Biochemist: The target is alkaline phosphatase from Flavobacteriales, and the binder is a 64-residue minibinder.

Target sequence: MRNYRYLFSSFFIAMLLILACDPDDDSSDETNHTITVDDTKIDRKVLIIGIDGFRSDVMNLTSTPFINDLIQNKNTYSNINHIAEGITYSGPNWSSILTGVHMDKHNVLNNDFDNDNYSEYPSFFHYISSADSSKKTASIVNWIPINTYLMSDYADYAPLNYINDSEVLEHTKNLLLNDNPINTDVIFIHFDELDATGHAHGFSGDVQEYVDKANQLDSYTSELYEIIQNKRLNGEDWLLMVVSDHGGEGTSHGDANNPNINRTIFISEHPSVEFQAGCCYFSSQADIGPTVLNFLGITSTKFDESTDGYSIILN

Starting design: SEEEIEELAEELAEAIEEYAEALKEDDDYDGAIEKVYALGKVVHLANLGAYAIRKYIKEEAENE

A model of the two together, with the target as the first chain:
């Protein structure tokens, strides 16, 4: 007799589940998943520049003159306290960037991508292609696991052969400068050599090799920006994003409690959108996905229910 | 619209309650990251609300 409370609670829960299971809900799951597109925005284009292992305090007027000039003189969102995932490895962080969800959802907790949950939480590129199959998407990476485990399933072009950072740059230029109507509309690129230099020589503004590599990637970013600016003059509406997965300390980045490791960059530039203020707000790796979809005018009820991020664009 | 503003105000109030709850977390990194995420939501919704109000005022002026 003294377990009436548990039996009654279990019965009540079962009754709620039965009442919540409307027969129409059981007959079709398509009614809960909609994609809508703002026609004034769907022709917009995005370049996402990923720079692996970017320790924020390497940035200054000497090491990264282009990125500093961009922040100072253009309409930008800039956060040099951008928070890495609670596991500061590349796999977890690029997964969160490219899916718009944190590690508890995509379940990538290491660089082996064991037991990923991308079937439930796909790359946000999935929703771009679902909204408009004529939009072309690309993922051009130095670190092949990004494409192997995720982006080969969701990007129209996601090569699996090894290429270095200068080849990533050249492939990206080819996609941007192609005279034919096959232009890529949303491009993710990944540079790895800053991280590799950090592992070999040290992650610090006091390590000349690291500074020189940051300067080279700053120059690569400048070359891509000049192409984007020319495309804007010809009527193409491009968003630029520069994001990293983590910082570093010494020759590694495994201590997630270290602010030189867990803080990195998220920078975005567009001539006229209204960005959130970067002060007093730690953006997260989950914010890139919602930002891109918002800029493209894409609303997905499934993505909006699942994302852990917030667009840094207000309009 | 007035409905959009009211919805954002309700979401902001909930986010503020979530932030207040997050402030009870430990001072370790995991607790700090939860505080940052909760604060980020509050700031985001406040900025959206401000934008929605500016848009509403502009639309009312254009309809007069």
């Amino acid at each position: 007799m003294r377990n009436y409370r548990y039996l009654f609670s279990s019965f009540f829960i079962a009754m709620l589940l039965i009442l919540a299971c409307d027969p129409d809900d059981d007959s079709s799951d398509e009614t809960n998943h909609t994609i809508t597109v703002d026609d004034t925005k769907i022709d917009r284009k995005v370049l996402i520049i990923g720079i692996d292992g970017f320790r924020s305090d390497v940035m200054n007027l000497t090491s990264t003159p282009f990125i500093n000039d961009l922040i100072q003189n253009k309409n930008t969102y800039s956060n040099i306290n951008h928070i890495a995932e609670g596991i500061t490895y590349s796999g977890p962080n690029w997964s969160s960037i490219l899916t718009g969800v944190h590690m508890d959802k995509h379940n990538v907790l290491n660089n082996d991508f064991d037991n990923d949950n991308y079937s439930e939480y796909p790359s946000f590129f999935h929703y771009i292609s679902s909204a408009d199959s004529s939009k072309k998407t690309a993922s051009i990476v130095n670190w092949i696991p990004i494409n192997t485990y995720l982006m080969s399933d969701y990007a129209d072009y996601a090569p699996l052969n090894y290429i270095n950072d200068s080849e990533v740059l050249e492939h990206t230029k080819n996609l941007l400068l192609n005279d034919n109507p096959i232009n890529t509309d949303v491009i993710f690129i990944h540079f790895d050599e800053l991280d590799a230099t950090g592992h070999a020589h040290g992650f610090s503004g006091d390590v000349q090799e690291y500074v020189d590599k940051a300067n080279q990637l700053d120059s690569y970013t400048s070359e891509l920006y000049e192409i984007i600016q020319n495309k804007r003059l010809n009527g193409e509406d491009w968003l630029l994003m520069v994001v990293s997965d983590h910082g570093g300390e010494g020759t590694s980045h495994g201590d997630a409690n270290n602010p030189n490791i867990n803080r990195t960059i998220f920078i975005s530039e567009h001539p006229s959108v209204e960005f959130q203020a970067g002060c007093c707000y730690f953006s997260s790796q989950a914010d890139i996905g919602p930002t891109v979809l918002n800029f493209l005018g894409i609303t997905s009820t499934k993505f909006d229910e699942s994302t852990d991020g917030y667009s840094i664009i207000l309009n | 619209s007035e409905e959009e503003i009211e919805e954002l105000a309700e979401e902001l109030a909930e986010a503020i309650e979530e932030y207040a709850e997050a402030l009870k977390e430990d001072d370790d990194y995991d607790g700090a990251i939860e505080k940052v995420y909760a604060l980020g939501k509050v700031v985001h919704l406040a900025n959206l609300g401000a934008y929605a109000i500016r848009k509403y005022i502009k639309e009312e002026a254009e309809n007069e």

How does it sit?

Structural biologist: Its second helix lies along the target. Binder Y29, I33 and Y37 make contact at one end, K41, V43 and H44 in the middle, and N47, L48, Y51 and R54 at the other end. None of these binders has been made or assayed, so structures and binding effects alike are predictions.

Biochemist: The first step is H44->S. Is that a gain or a loss for binding?

Structural biologist: Binder H44 rests against target Q276 and Y310, and hydrogen-bonds to Q276 and the backbone of S311. The prediction is a large loss. The variant has no reliable pose, but serine is probably too short to replace the ring's packing and polar reach. H44 stays.

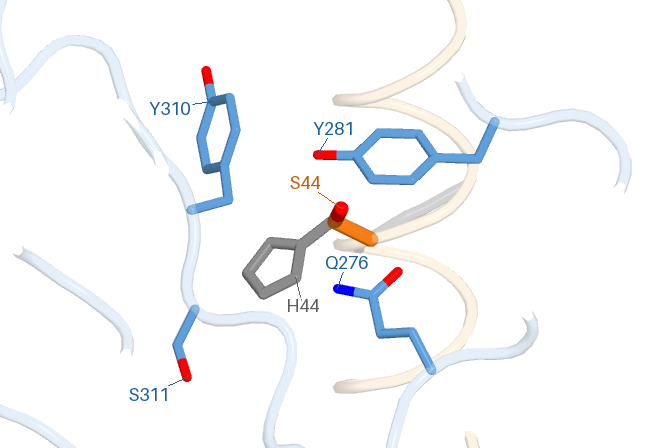
Binder H44->S near target Q276, Y310 and S311, with the old side chain gray, the new one orange and target residues blue. These views use one predicted model apiece and draw its polar contacts as dashes; the text counts only contacts that most of the models share.

Biochemist: Give me a call on D30->I: keep, cut, or indifferent?

Structural biologist: Binder D30, in helix 2, has no lasting target contact. Keep; predicted binding improves, making this the best design so far. Isoleucine finds no steady partner either. Elsewhere, binder V36 meets target Y281, and binder N47 trades its hydrogen bond to target Q276 for packing. The benefit may be indirect, perhaps from removing a negative charge.

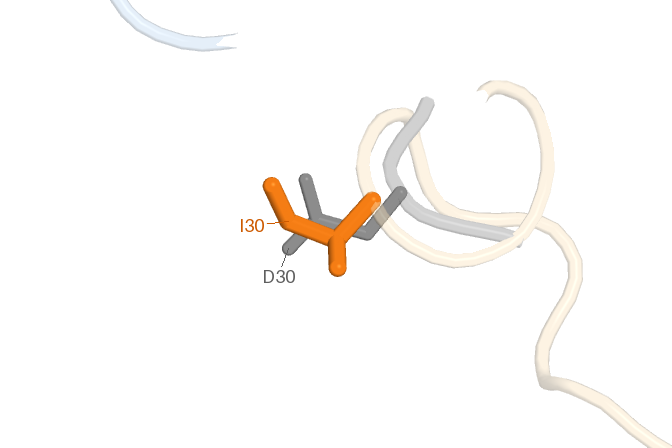
Binder D30->I, with no target residue close enough to draw.

Biochemist: Does Y29->M weaken or strengthen binding?

Structural biologist: Binder Y29 lies against target G86, A256, N257 and N262. The mutation weakens predicted binding, so tyrosine stays. Methionine retains only A256 and N257, and the pose shifts, rearranging contacts around target Y281 and F282. In this setting, the broad ring seems to cover the patch better.

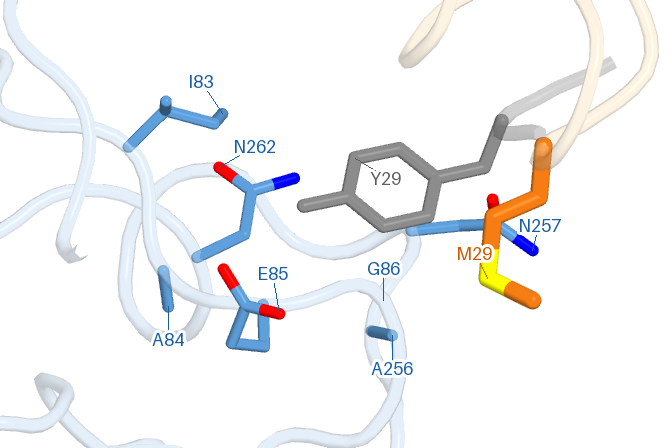
Binder Y29->M near target G86, A256, N257 and N262.

Biochemist: Do Y37->K and G49->L together strengthen the binder's hold?

Structural biologist: Binder Y37 hydrogen-bonds to target E85 and touches H102 and S284, while binder G49, further along helix 2, has no regular partner. Yes, modelled binding strengthens, and both mutations carry forward. In a shifted pose, K37 lies against target H102 and D308 and forms salt bridges with D104 and D308, despite the like charge of nearby K105. Binder Y29 moves to target M103 and L109, and binder I33 reaches target H102. Lysine plausibly suits this acidic patch, but L49, though it makes no steady contact, could stabilize the helix, so neither gets sole credit.

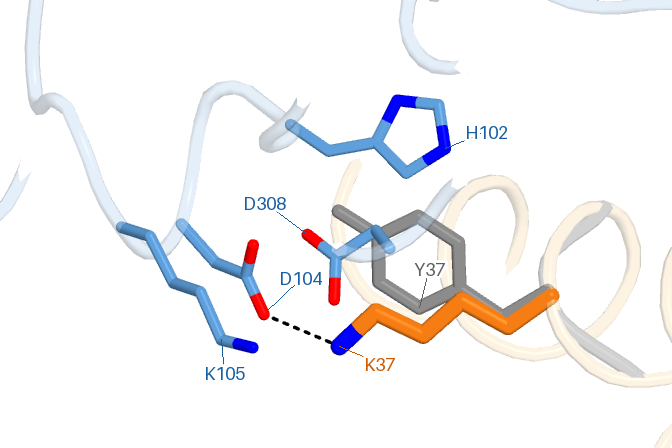
Binder Y37->K near target H102, D104, K105 and D308.

Biochemist: Is E17->Q with I30->V a gain or a loss, in your view?

Structural biologist: Binder E17, in helix 1, has no consistent contact, and I30 only grazes target D104. Seemingly neither; the prediction is a wash, and the pair is left behind. Neither new residue engages the target, which may explain why little changes.

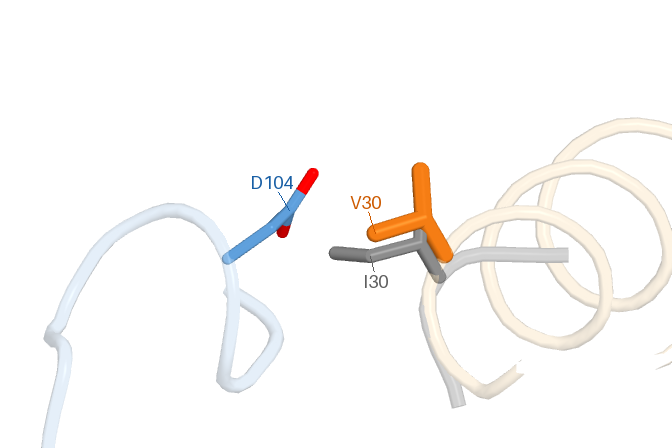
Binder I30->V near target D104.

Biochemist: Keep, cut, or indifferent on I33->L?

Structural biologist: Binder I33 nestles against target H102, M103 and D104. Cut; computed binding worsens. Leucine keeps H102 and D104 but misses M103, and binder Y29 loses target L109. The side chains are the same size, so the position of the branch probably matters to the fit.

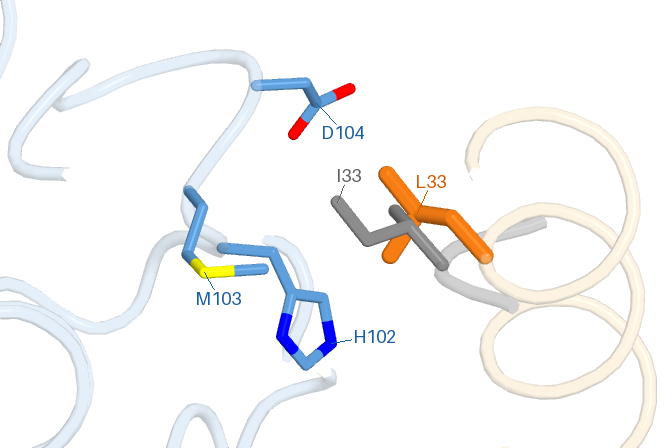
Binder I33->L near target H102, M103 and D104.

Biochemist: Does E10->D weaken or strengthen binding?

Structural biologist: Binder E10 sits in helix 1 without a stable target partner. Neither; predicted binding is steady, and E10 stays. Aspartate also finds no partner, although binder L48 picks up target L314. Shortening a side chain outside the interface while keeping its charge seems to cost little.

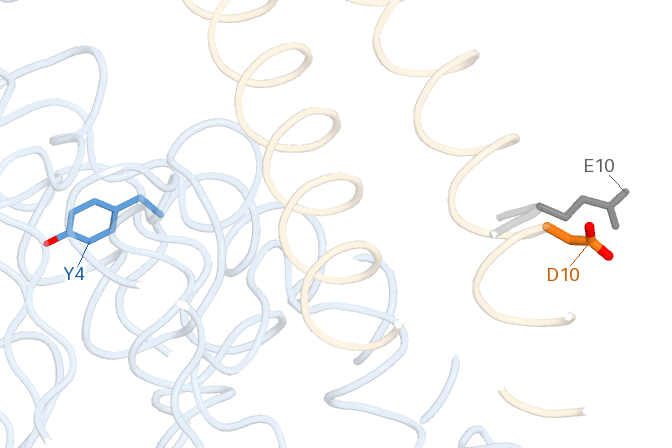
Binder E10->D with target Y4.

Biochemist: Do E17->Q, L39->I and G40->W strengthen the hold?

Structural biologist: Binder E17 is outside the interface. In helix 2, L39 leans on target F282, and G40 just brushes target F282 and Y310. No, binding is predicted to get far weaker, and the set is dropped. No trustworthy pose emerges. I suspect tryptophan cannot fit where glycine lets the helix approach those rings, though this step doesn't isolate it.

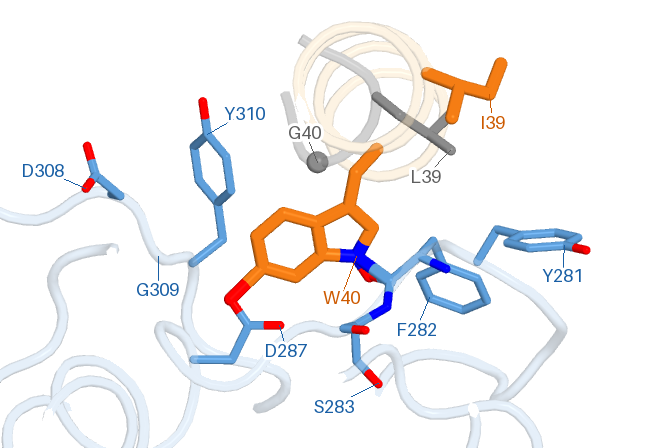
Binder G40->W and L39->I near target Y281, F282, D308 and Y310.

Biochemist: Are I30->Y, V43->Y and Y51->R together a gain or a loss?

Structural biologist: Binder I30 skims target D104, binder V43 contacts target F282, and binder Y51 lies across target E274, L314 and N315. A large predicted loss, so none is kept. The variant cannot be placed with confidence. Tyrosine might crowd F282, or arginine might fail to replace the ring's packing, but the effects can't be separated.

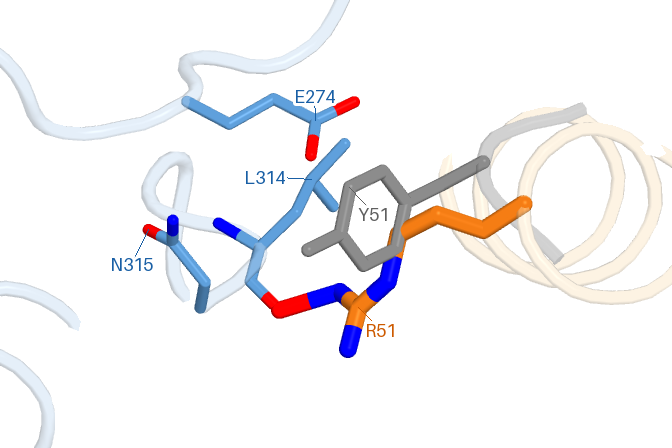
Binder Y51->R near target E274, L314 and N315.

Biochemist: What is your call on E14->R, E17->Q and Y29->M?

Structural biologist: Neither helix 1 glutamate holds a target contact, while binder Y29 now rests on target M103 and L109. Keep; predicted binding improves, and this becomes the best design so far. The pose shifts, M29 settles against target M103 and D104, and binder K37 loses its salt bridge to D104. Methionine hurt earlier, but it faced a different patch. It may suit this one, or the binder's reduced negative charge may outweigh a cost. The contacts don't settle which.

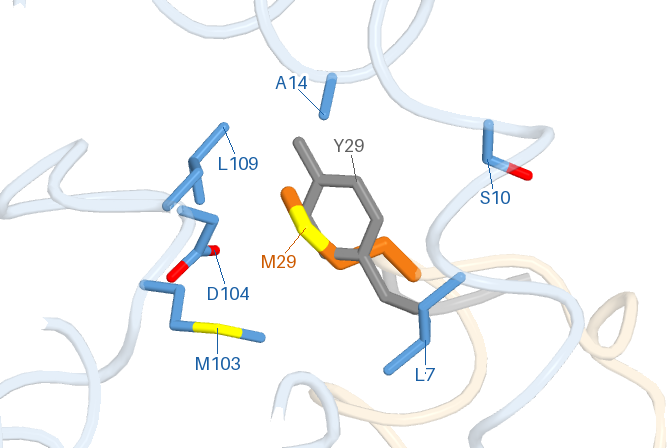
Binder Y29->M near target M103, D104 and L109.

Biochemist: Does K37->M weaken or strengthen binding?

Structural biologist: Binder K37 runs alongside target H102 and forms a salt bridge with D308. The mutation greatly weakens computed binding, so lysine stays. There is no dependable pose to inspect. Methionine offers a similar flexible chain without the charge, suggesting that this arrangement relies on pairing with D308.

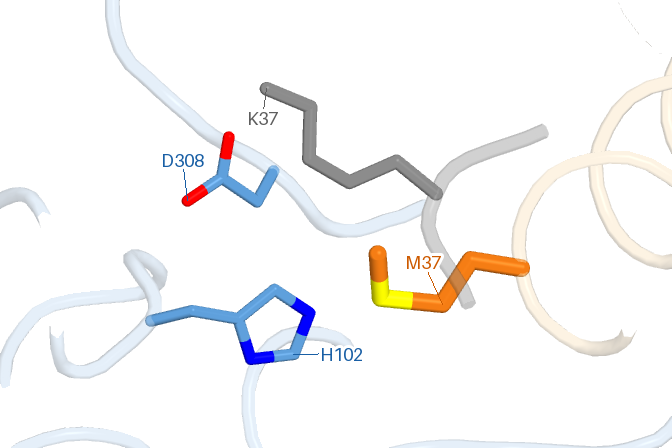
Binder K37->M near target H102 and D308.

Biochemist: Do D27->M and D28->F strengthen the binder's hold?

Structural biologist: Both aspartates sit in a binder loop without persistent target contacts. No, expected binding gets far weaker, and both mutations are discarded. The pose shifts, yet neither replacement engages the target, so the contacts don't explain it. Hydrophobic residues might disturb the loop leading into helix 2.

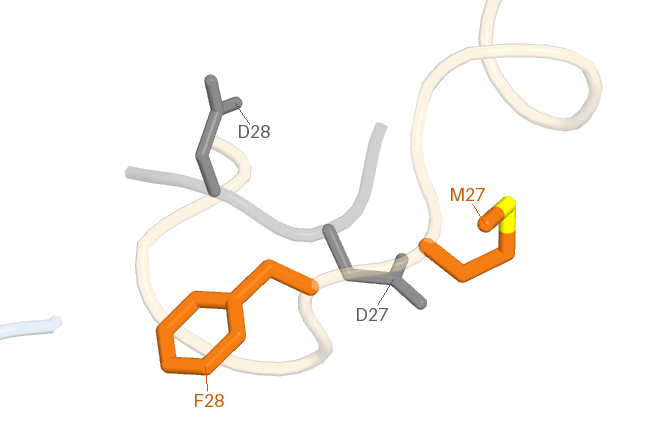
Binder D27->M and D28->F, with no target residue close enough to draw.

Biochemist: Gain or loss for D27->N, M29->L and I30->L?

Structural biologist: Binder D27 has no partner, M29 touches target M103 and D104, and binder I30 grazes D104. The prediction is a wash, so the best design so far stands. N27 remains unengaged and L30 still grazes D104. As the pose shifts, L29 meets target G86, I87 and M103, and binder K37 regains its salt bridge to D104. The changes may simply offset one another.

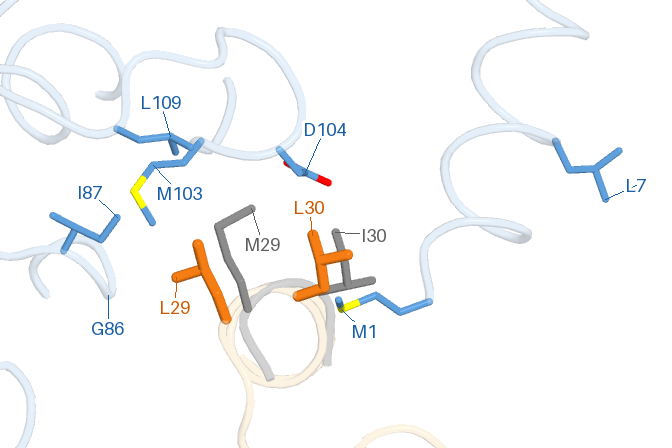
Binder M29->L and I30->L near target G86, I87, M103 and D104.

Biochemist: Keep, cut, or indifferent on I30->W, K37->Y and H44->V?

Structural biologist: Binder I30 lightly touches target D104, binder K37 engages target H102 and D308, and binder H44 rests on target Y310. Cut; predicted binding worsens sharply, with no convincing pose. Losing K37 and H44 is a likely cause, since replacing either alone was costly, although tyrosine at 37 was compatible with the starting pose and tryptophan may contribute.

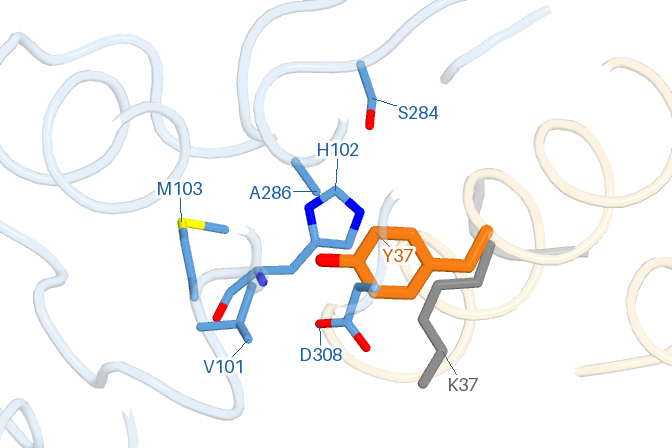
Binder K37->Y near target H102, S284 and D308.

Biochemist: Which design ranks best overall?

Structural biologist: The one carrying E14->R, E17->Q, Y29->M, D30->I, Y37->K and G49->L. It is predicted to bind far better than the start, with a confidently modelled interface.

Final design: SEEEIEELAEELARAIQEYAEALKEDDDMIGAIEKVKALGKVVHLANLLAYAIRKYIKEEAENE

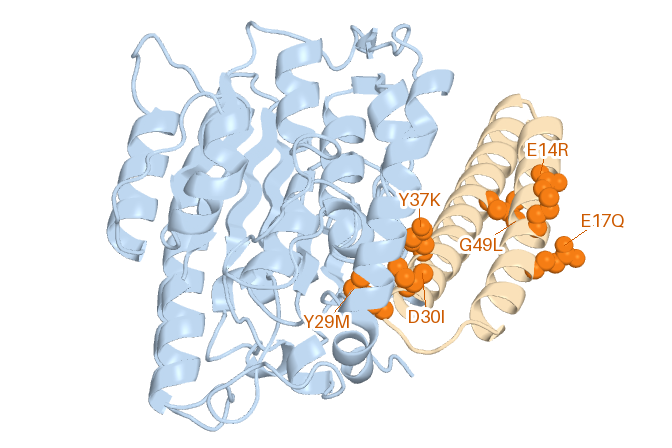
The final complex, with the target pale blue, the binder pale orange and side chains that differ from the start as orange spheres.

Biochemist: What does this target want from a binder?

Structural biologist: The predictions favor a helix combining close packing with well-placed positive charges. At one end, binder M29 and I33 cover target H102, M103 and D104, with isoleucine preferred to leucine at 33, and binder K37 pairs with target D308. In the middle, the binder's aliphatic V36, L39 and V43 gather around target F282, while binder K41 and H44 rest on target Y310. At the far end, binder N47 hydrogen-bonds to the backbone of target A277, binder L48 and Y51 cover target L314, and binder R54 pairs with target E274. Several of those positions are never varied alone, so their preferences are inferred from the pose.

The predictions argue against removing the charge at binder 37, shrinking H44, restoring aspartate at 30 or making both loop aspartates hydrophobic. More tentatively, they also disfavor bulky rings at 40 and 43 and the loss of the ring at 51.